The target was the molybdopterin synthase sulfur carrier subunit.

Target sequence: MSINVLFFARYSEAVGWDSLEVEGDFATVEDLRKTLAADPGFEVLNETSLMCARNQELCNLDEPLQAGDEVAFFPPVTGG

Starting nanobody, numbered sequentially rather than by an antibody scheme: DVQLVESGGGLVQPGGSLRLSCAASESSFSLYNMAWYRQGPGEQRELVAVIKSDGDPEYADSVKGRFTISRDNAKNMVYLLMSNLRPEDTAVYYCNRFLGGPWGQGTQVTVSS

A model of the two together, with the target as the first chain:
């Protein structure tokens, strides 16, 4: 399956990509995160504070994926 | 198991161009998404460009507009045309399957006056 991955804020700066299409066998957002985080330059995705969204809606890492989905990874908002 | 041999590196002046080549040993090469990575002195290896099995390319922000990845499935080759080179492009360049396999020796690119 093919997933469109977006990186925001300091994650985009750290990995050097705003977006990237990723192909693989991903049952959940966690499967996708793990696969990317193991690739050189994507280690920031191992942060325990990492947040994600599927199709522009916040989700947990156990969120199921479908081909063509959009997944965003981003750090927490530092709030007040 | 695909054996990948990188070549075409060398010493070049800033603003110059080089074309890197990646020769694959296996005929199933056309089924894989392929990528170029690089590792600069004292740095971690990083993804530079991806080319899909159908020829669709994607690039890291730092090389967009300057580098062109391409493939020739009949020859089992992947290429990286690097233009307008900068000192920060100095690195060992590796090709591999995207999210894939073991690393080759790479090819050294040095951008220096």
């Amino acid at each position: 399956m093919s997933i469109n991955v977006l990186f925001f804020a300091r994650y985009s700066e750290a990995v050097g990509w705003d977006s990237l299409e990723v192909e693989g066998d991903f049952a959940t957002v966690e499967d996708l995160r793990k696969t990317l985080a193991a690739d050189p330059g994507f280690e920031v995705l191992n942060e325990t504070s990492l947040m994600c969204a599927r199709n522009q809606e916040l989700c947990n890492l156990d969120e199921p994926l479908q081909a063509g989905d959009e997944v965003a990874f981003f750090p927490p908002v530092t709030g007040g | 198991d695909v054996q990948l041999v990188e070549s075409g590196g060398g010493l070049v002046q800033p603003g110059g161009s080089l074309r890197l080549s990646c020769a694959a040993s296996e005929s199933s090469f056309s089924l894989y998404n392929m990528a170029w990575y690089r590792q600069g002195p004292g740095e971690q290896r990083e993804l530079v460009a991806v080319i899909k099995s159908d020829g669709d390319p994607e690039y890291a922000d730092s090389v967009k507009g300057r580098f062109t990845i391409s493939r020739d499935n009949a020859k089992n080759m992947v290429y990286l045309l690097m233009s307008n080179l900068r000192p920060e492009d100095t690195a060992v360049y590796y090709c591999n399957r995207f999210l894939g396999g073991p690393w080759g020796q790479g090819t050294q690119v040095t951008v220096s006056s």

All structures and binding effects described here came from computer predictions, not from measurements.

The first mutant combined Y59→V in the nanobody's CDR2 with L99→V in CDR3, and it ranked far lower than the starting design. Y59 had only grazed the target's W17, while L99 had rested against the target's D39. The mutant could not be placed reliably on the target, so there were no new contacts to compare. Valine is shorter than leucine and branches closer to the backbone, but this pair could not show which substitution mattered.

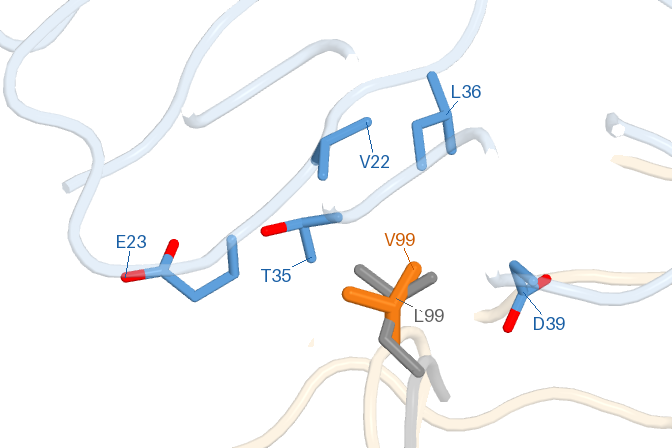
L99→V near target residues T35, L36 and D39, with the old side chain in gray, the new one in orange and the target's residues in blue. Each close-up shows one of several predicted models, with close polar atoms joined by dashes; only those that persist from model to model count as bonds in the text.

Y59→V alone was computed to be unfavorable. Valine brushed the target's W17 as lightly as tyrosine had, and the binder's L99 gained contact with target T35. However, the neighboring binder residue E58 lost its contact with target L20 and its hydrogen bond to the backbone of target E21. The cost may therefore have been indirect, through a shift in CDR2.

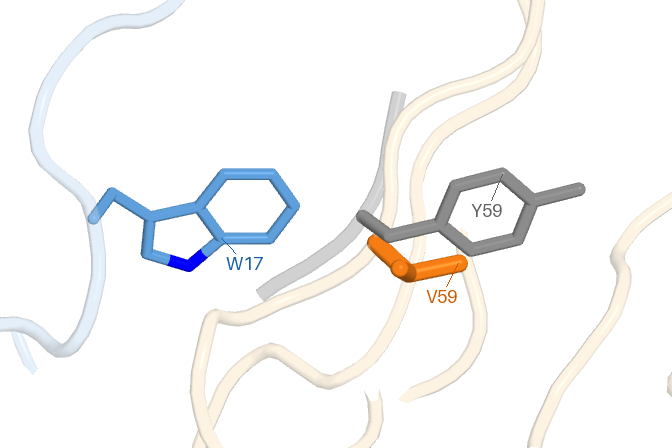
Y59→V beside the target's W17.

With Y59→W, predicted affinity also fell. The larger ring made no more of the target's W17 than tyrosine had, although the binder's L99 picked up contacts with T35 and L36 in a target helix. Nothing in these contacts accounted for the drop.

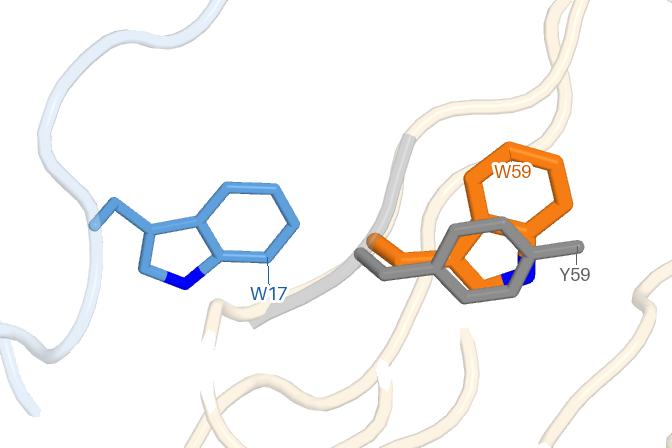
Y59→W and the target's W17.

Pairing Y59→I with L99→M was expected to reduce affinity sharply. Both new side chains were hydrophobic, one branched and the other long and flexible. No dependable model of the complex emerged, leaving it unknown whether methionine could take over leucine's contact with the target's D39, or which substitution did the damage.

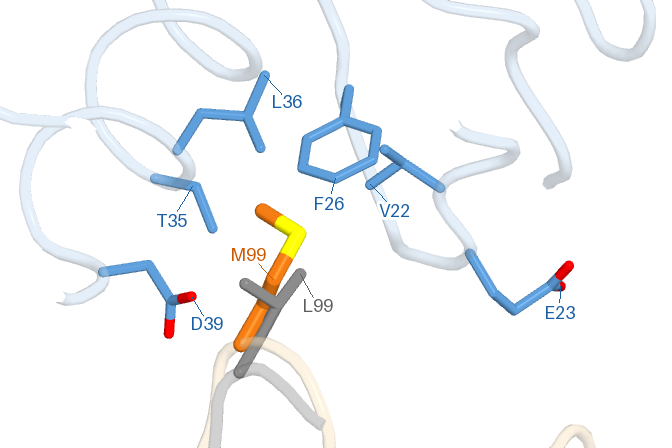
L99→M with target residues including T35, L36 and D39.

The next mutant, K52→R with Y59→I, ranked much lower. In the starting design, K52 of CDR2 formed a salt bridge with the target's E21. Arginine kept the positive charge in a bulkier, flatter group, but the binding mode became too uncertain to tell whether the bridge survived. Y59→I had now appeared in two strongly unfavorable pairs, which made it a suspect without isolating its effect.

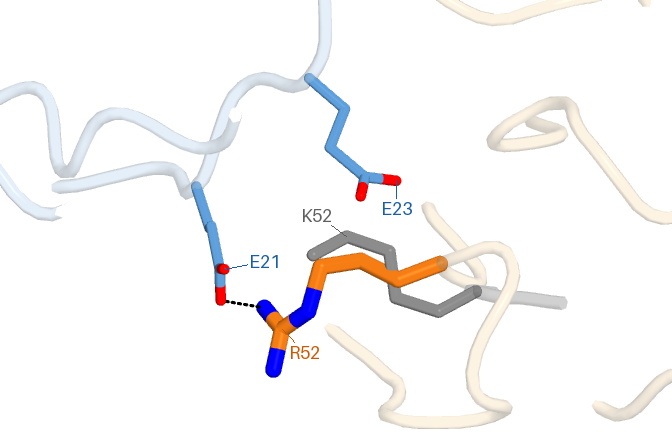
K52→R near the target's E21 and E23.

N33→D, in CDR1, was expected to enhance affinity, and this mutant became the working design. Asparagine had hydrogen-bonded to the target's E23, whereas aspartate made only slight contact with it. Elsewhere, the binder's K52 gained a hydrogen bond to the backbone of target E21, and L99 reached target T35. Trading a hydrogen bond for an acid near another acid would normally look costly, so the benefit may have come from a small adjustment in how the nanobody sat.

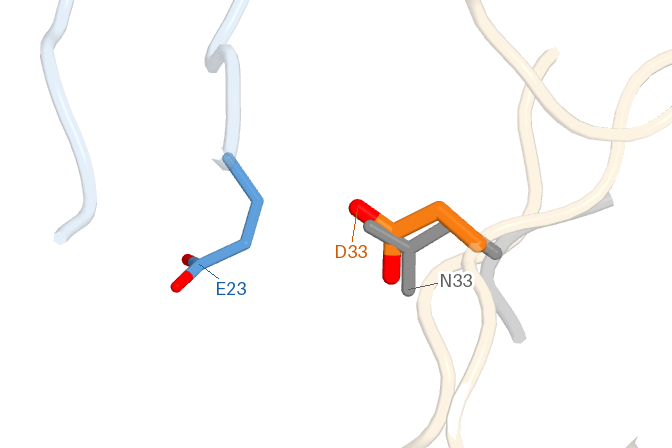
N33→D next to the target's E23.

On that background, E58→K in CDR2 lowered predicted affinity. Glutamate had lain against the target's W17 and L20 and hydrogen-bonded to the backbone of E21, despite being close to that residue's negative charge. Lysine kept only the W17 contact. The binder's L47 gained contact with target L20, but K52 lost its own bond to the E21 backbone. Reversing the charge looked sensible on paper, yet it apparently did not make up for the lost hydrogen bonds to the target's strand.

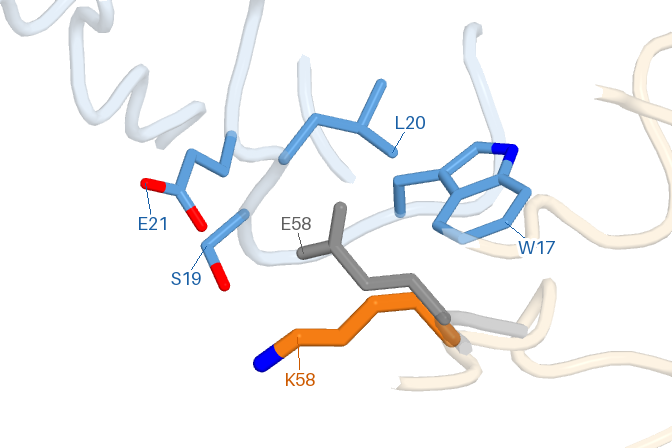
E58→K among target residues W17, L20 and E21.

F98→K, in CDR3, was computed to be strongly unfavorable. The phenylalanine had made a hydrophobic contact with the target's L20, and with lysine no trustworthy arrangement of the two proteins was found. Although the target had several acidic residues in this region, this position probably needed a nonpolar surface against L20 more than it needed a positive charge.

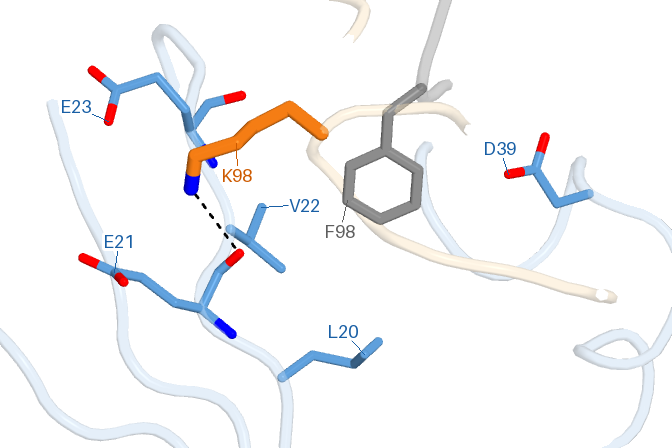
F98→K with target residues L20, E21, V22, E23 and D39.

Predicted affinity rose with L31→S in CDR1 and K52→L in CDR2, and both were carried into the working design. Position 31 had no persistent contact with the target before or after. At position 52, leucine gave up lysine's hydrogen bond to the backbone of target E21 but lay against both E21 and E23. The binder's D33 also settled against target E23, and its framework residue L47 gained a backbone hydrogen bond to target W17.

Glutamate has a nonpolar stem beneath its charged tip, which could explain how leucine suited such an acidic patch. The contacts pointed toward position 52, but neither substitution was tested alone, so the gain belonged to the pair.

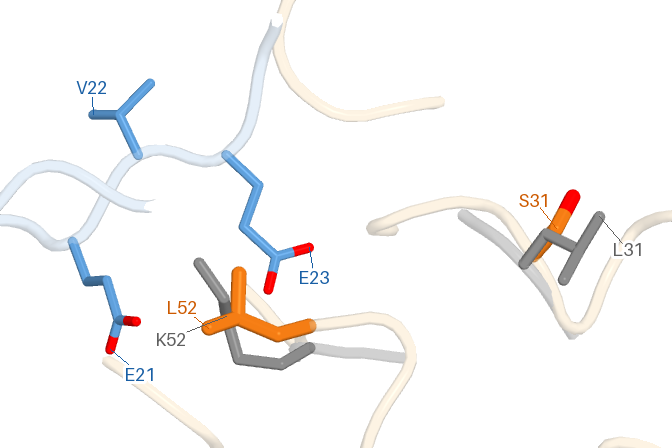
K52→L and L31→S, with the target's E21, V22 and E23.

D33→A left predicted affinity about the same and was not kept. Aspartate had pressed against the target's E23 despite their like charges, while alanine hardly reached it. The binder's S53 gained hydrogen bonds to E23, one involving backbone, and F98 gained contact with target V22, but L47 lost its bond to target W17. These changes may have balanced out, and a negative charge at position 33 was evidently not essential.

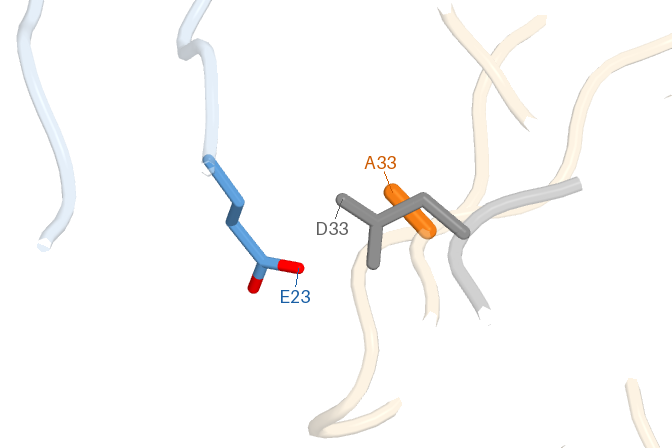
D33→A beside the target's E23.

The reversion D33→N ranked far below the working design. Asparagine only skimmed the target's E23 and did not recover the hydrogen bond it had made at the start. The binder's L52 lost contact with E23, and L47 lost its hydrogen bond to target W17. Alanine had also lost that bond at no apparent cost, so the missing L52 contact and the absence of compensating gains were more plausible causes. Even so, the contacts did not fully explain so large a fall.

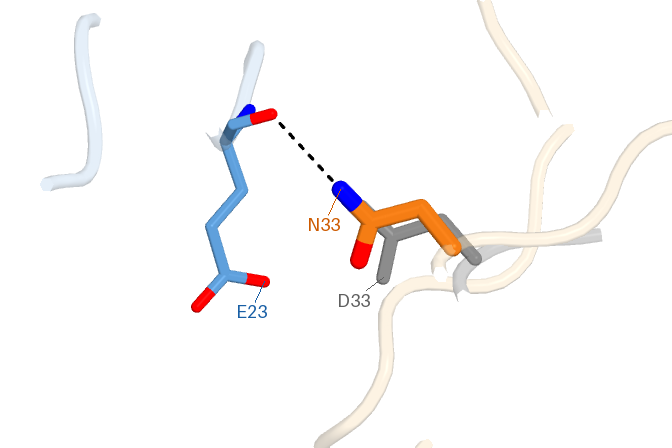
D33→N beside the target's E23.

Together, E58→L and L99→T were computed to be highly unfavorable. The binder's E58 had contacted target W17, L20 and E21, and L99 had spanned target T35 and D39. The mutant yielded no credible binding geometry. A leucine side chain cannot form hydrogen bonds, and threonine has less reach than leucine, so either substitution could have contributed.

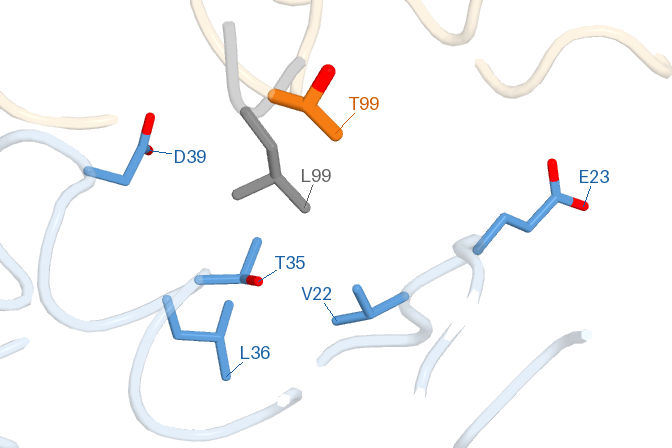
L99→T near target residues T35, L36 and D39, with the mutant superimposed on the earlier design's pose.

L99→T by itself was expected to reduce affinity, though less severely. Threonine kept the contact with the target's D39 but lost T35, and the binder's L52 slipped off target E23. This suggested that leucine's length and nonpolar tip helped CDR3 cover the target's helix. The milder outcome also implied that E58→L had added to the loss in the preceding pair.

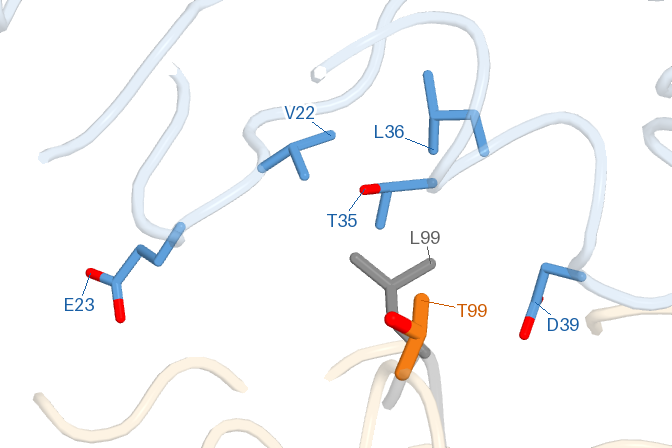
L99→T alone, with target residues including T35, L36 and D39.

Y59→W was tried again, now in the current working design, and it ranked lower. Tyrosine and tryptophan each made only glancing contact with the target's W17, and no other contacts changed. The reason for the penalty remained unclear, but it had now appeared in two backgrounds.

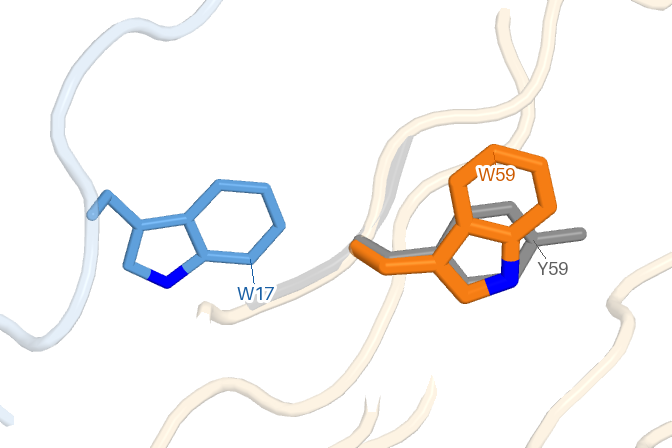
Y59→W in the working design, near the target's W17.

With L52→K and E58→Y, predicted affinity fell steeply. The first restored the original lysine where leucine had covered target E21 and E23. The second put a bulky ring where glutamate had hydrogen-bonded to the E21 backbone. The complex could not be modelled with any certainty. Lysine had been compatible with a defined interface earlier, which cast some suspicion on tyrosine, but the two effects were not separated.

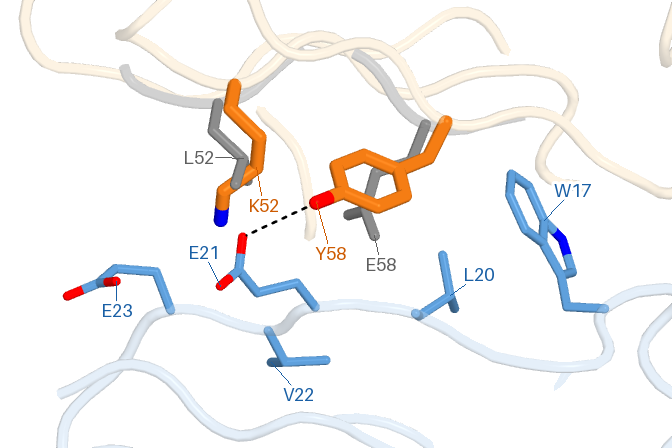
E58→Y and L52→K with target residues W17, L20, E21 and E23.

The CDR3 double mutant F98→I with L99→R was expected to reduce affinity greatly. It removed the aromatic ring next to target L20 and replaced the leucine against target T35 and D39 with a long, charged side chain. Arginine might in principle have paired with D39, but there was no reliable structure in which to check. The result was consistent with the single substitutions at these positions, both of which had favored the original hydrophobic residues.

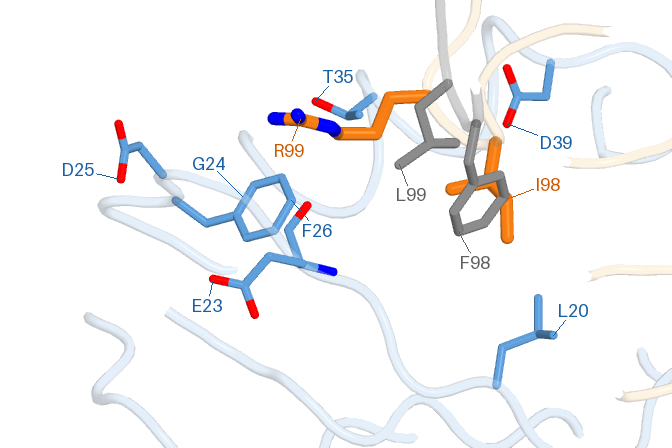
L99→R and F98→I with target residues including L20, T35 and D39.

Y59→A made no appreciable difference to the ranking, and tyrosine was retained. Alanine, like tyrosine, had only marginal contact with the target's W17. The ring thus seemed to contribute little to predicted binding. The penalties for valine and tryptophan may have reflected awkward branching or excess bulk rather than a lost interaction.

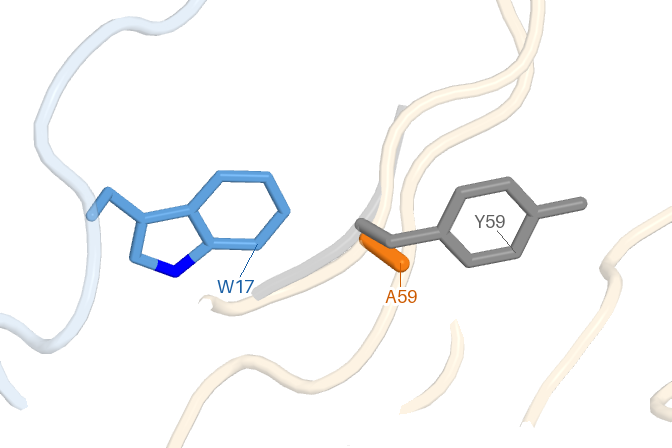
Y59→A near the target's W17.

E58→Q was computed to be favorable and entered the working design. Glutamine kept the contacts with target W17 and E21 and the hydrogen bond to the E21 backbone, while giving up direct contact with L20. Being neutral, it also removed a like-charge pairing with E21. Lysine had removed that pairing too but had lost the hydrogen bond, so glutamine's likely advantage was that it shed the charge while preserving glutamate's shape and bonding.

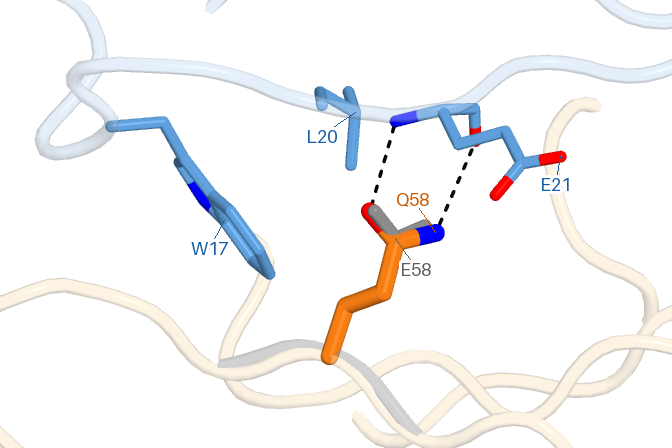
E58→Q with the target's W17, L20 and E21.

That mutant was the best design overall. It carried L31→S, N33→D, K52→L and E58→Q, ranked far higher than the starting nanobody and had a confidently predicted interface.

Final sequence: DVQLVESGGGLVQPGGSLRLSCAASESSFSSYDMAWYRQGPGEQRELVAVILSDGDPQYADSVKGRFTISRDNAKNMVYLLMSNLRPEDTAVYYCNRFLGGPWGQGTQVTVSS

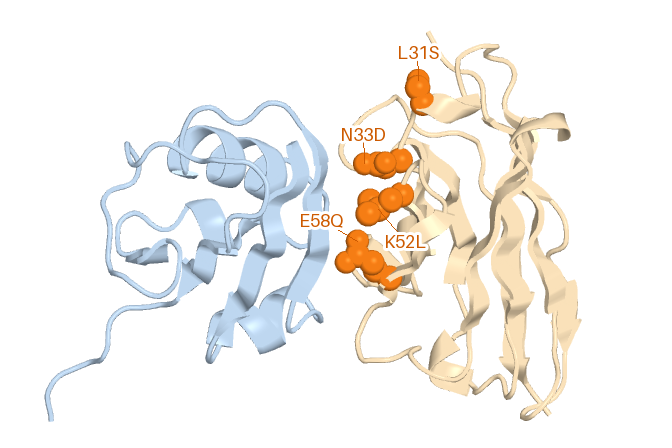
The whole final complex, with the target in pale blue, the binder in pale orange and the side chains that differ from the start as orange spheres.

Taken together, the predictions favored a binder that fitted closely along the target's stretch from W17 to E23 and covered T35, L36 and D39. In CDR2, they favored a neutral, hydrogen-bonding glutamine at 58 and, in combination with S31, a leucine at 52 lying across target E21 and E23. In CDR3, they favored large hydrophobic side chains, with F98 against target L20 and L99 against T35, L36 and D39. At binder position 33, aspartate and alanine both served, while asparagine ranked lower.

The framework supplied much of the remaining modelled interface. The binder's Y37 hydrogen-bonded to target D39 and joined R45 and W103 around target P40. L47 contacted target W17, L20 and F42, A60 lay against W17, and D61 made a backbone hydrogen bond with target G16. None of these positions was varied, so their preferences remained untested.

The predictions argued against shortening L99 to threonine, putting valine or tryptophan at 59, and giving up the hydrogen bond from position 58. They also argued against adding positive charge simply because the target surface was acidic, since lysine was unfavorable at both 58 and 98. On this target, they favored preserving close side-chain fit and hydrogen bonds to the backbone, and removing a repulsive charge where that bonding could be kept.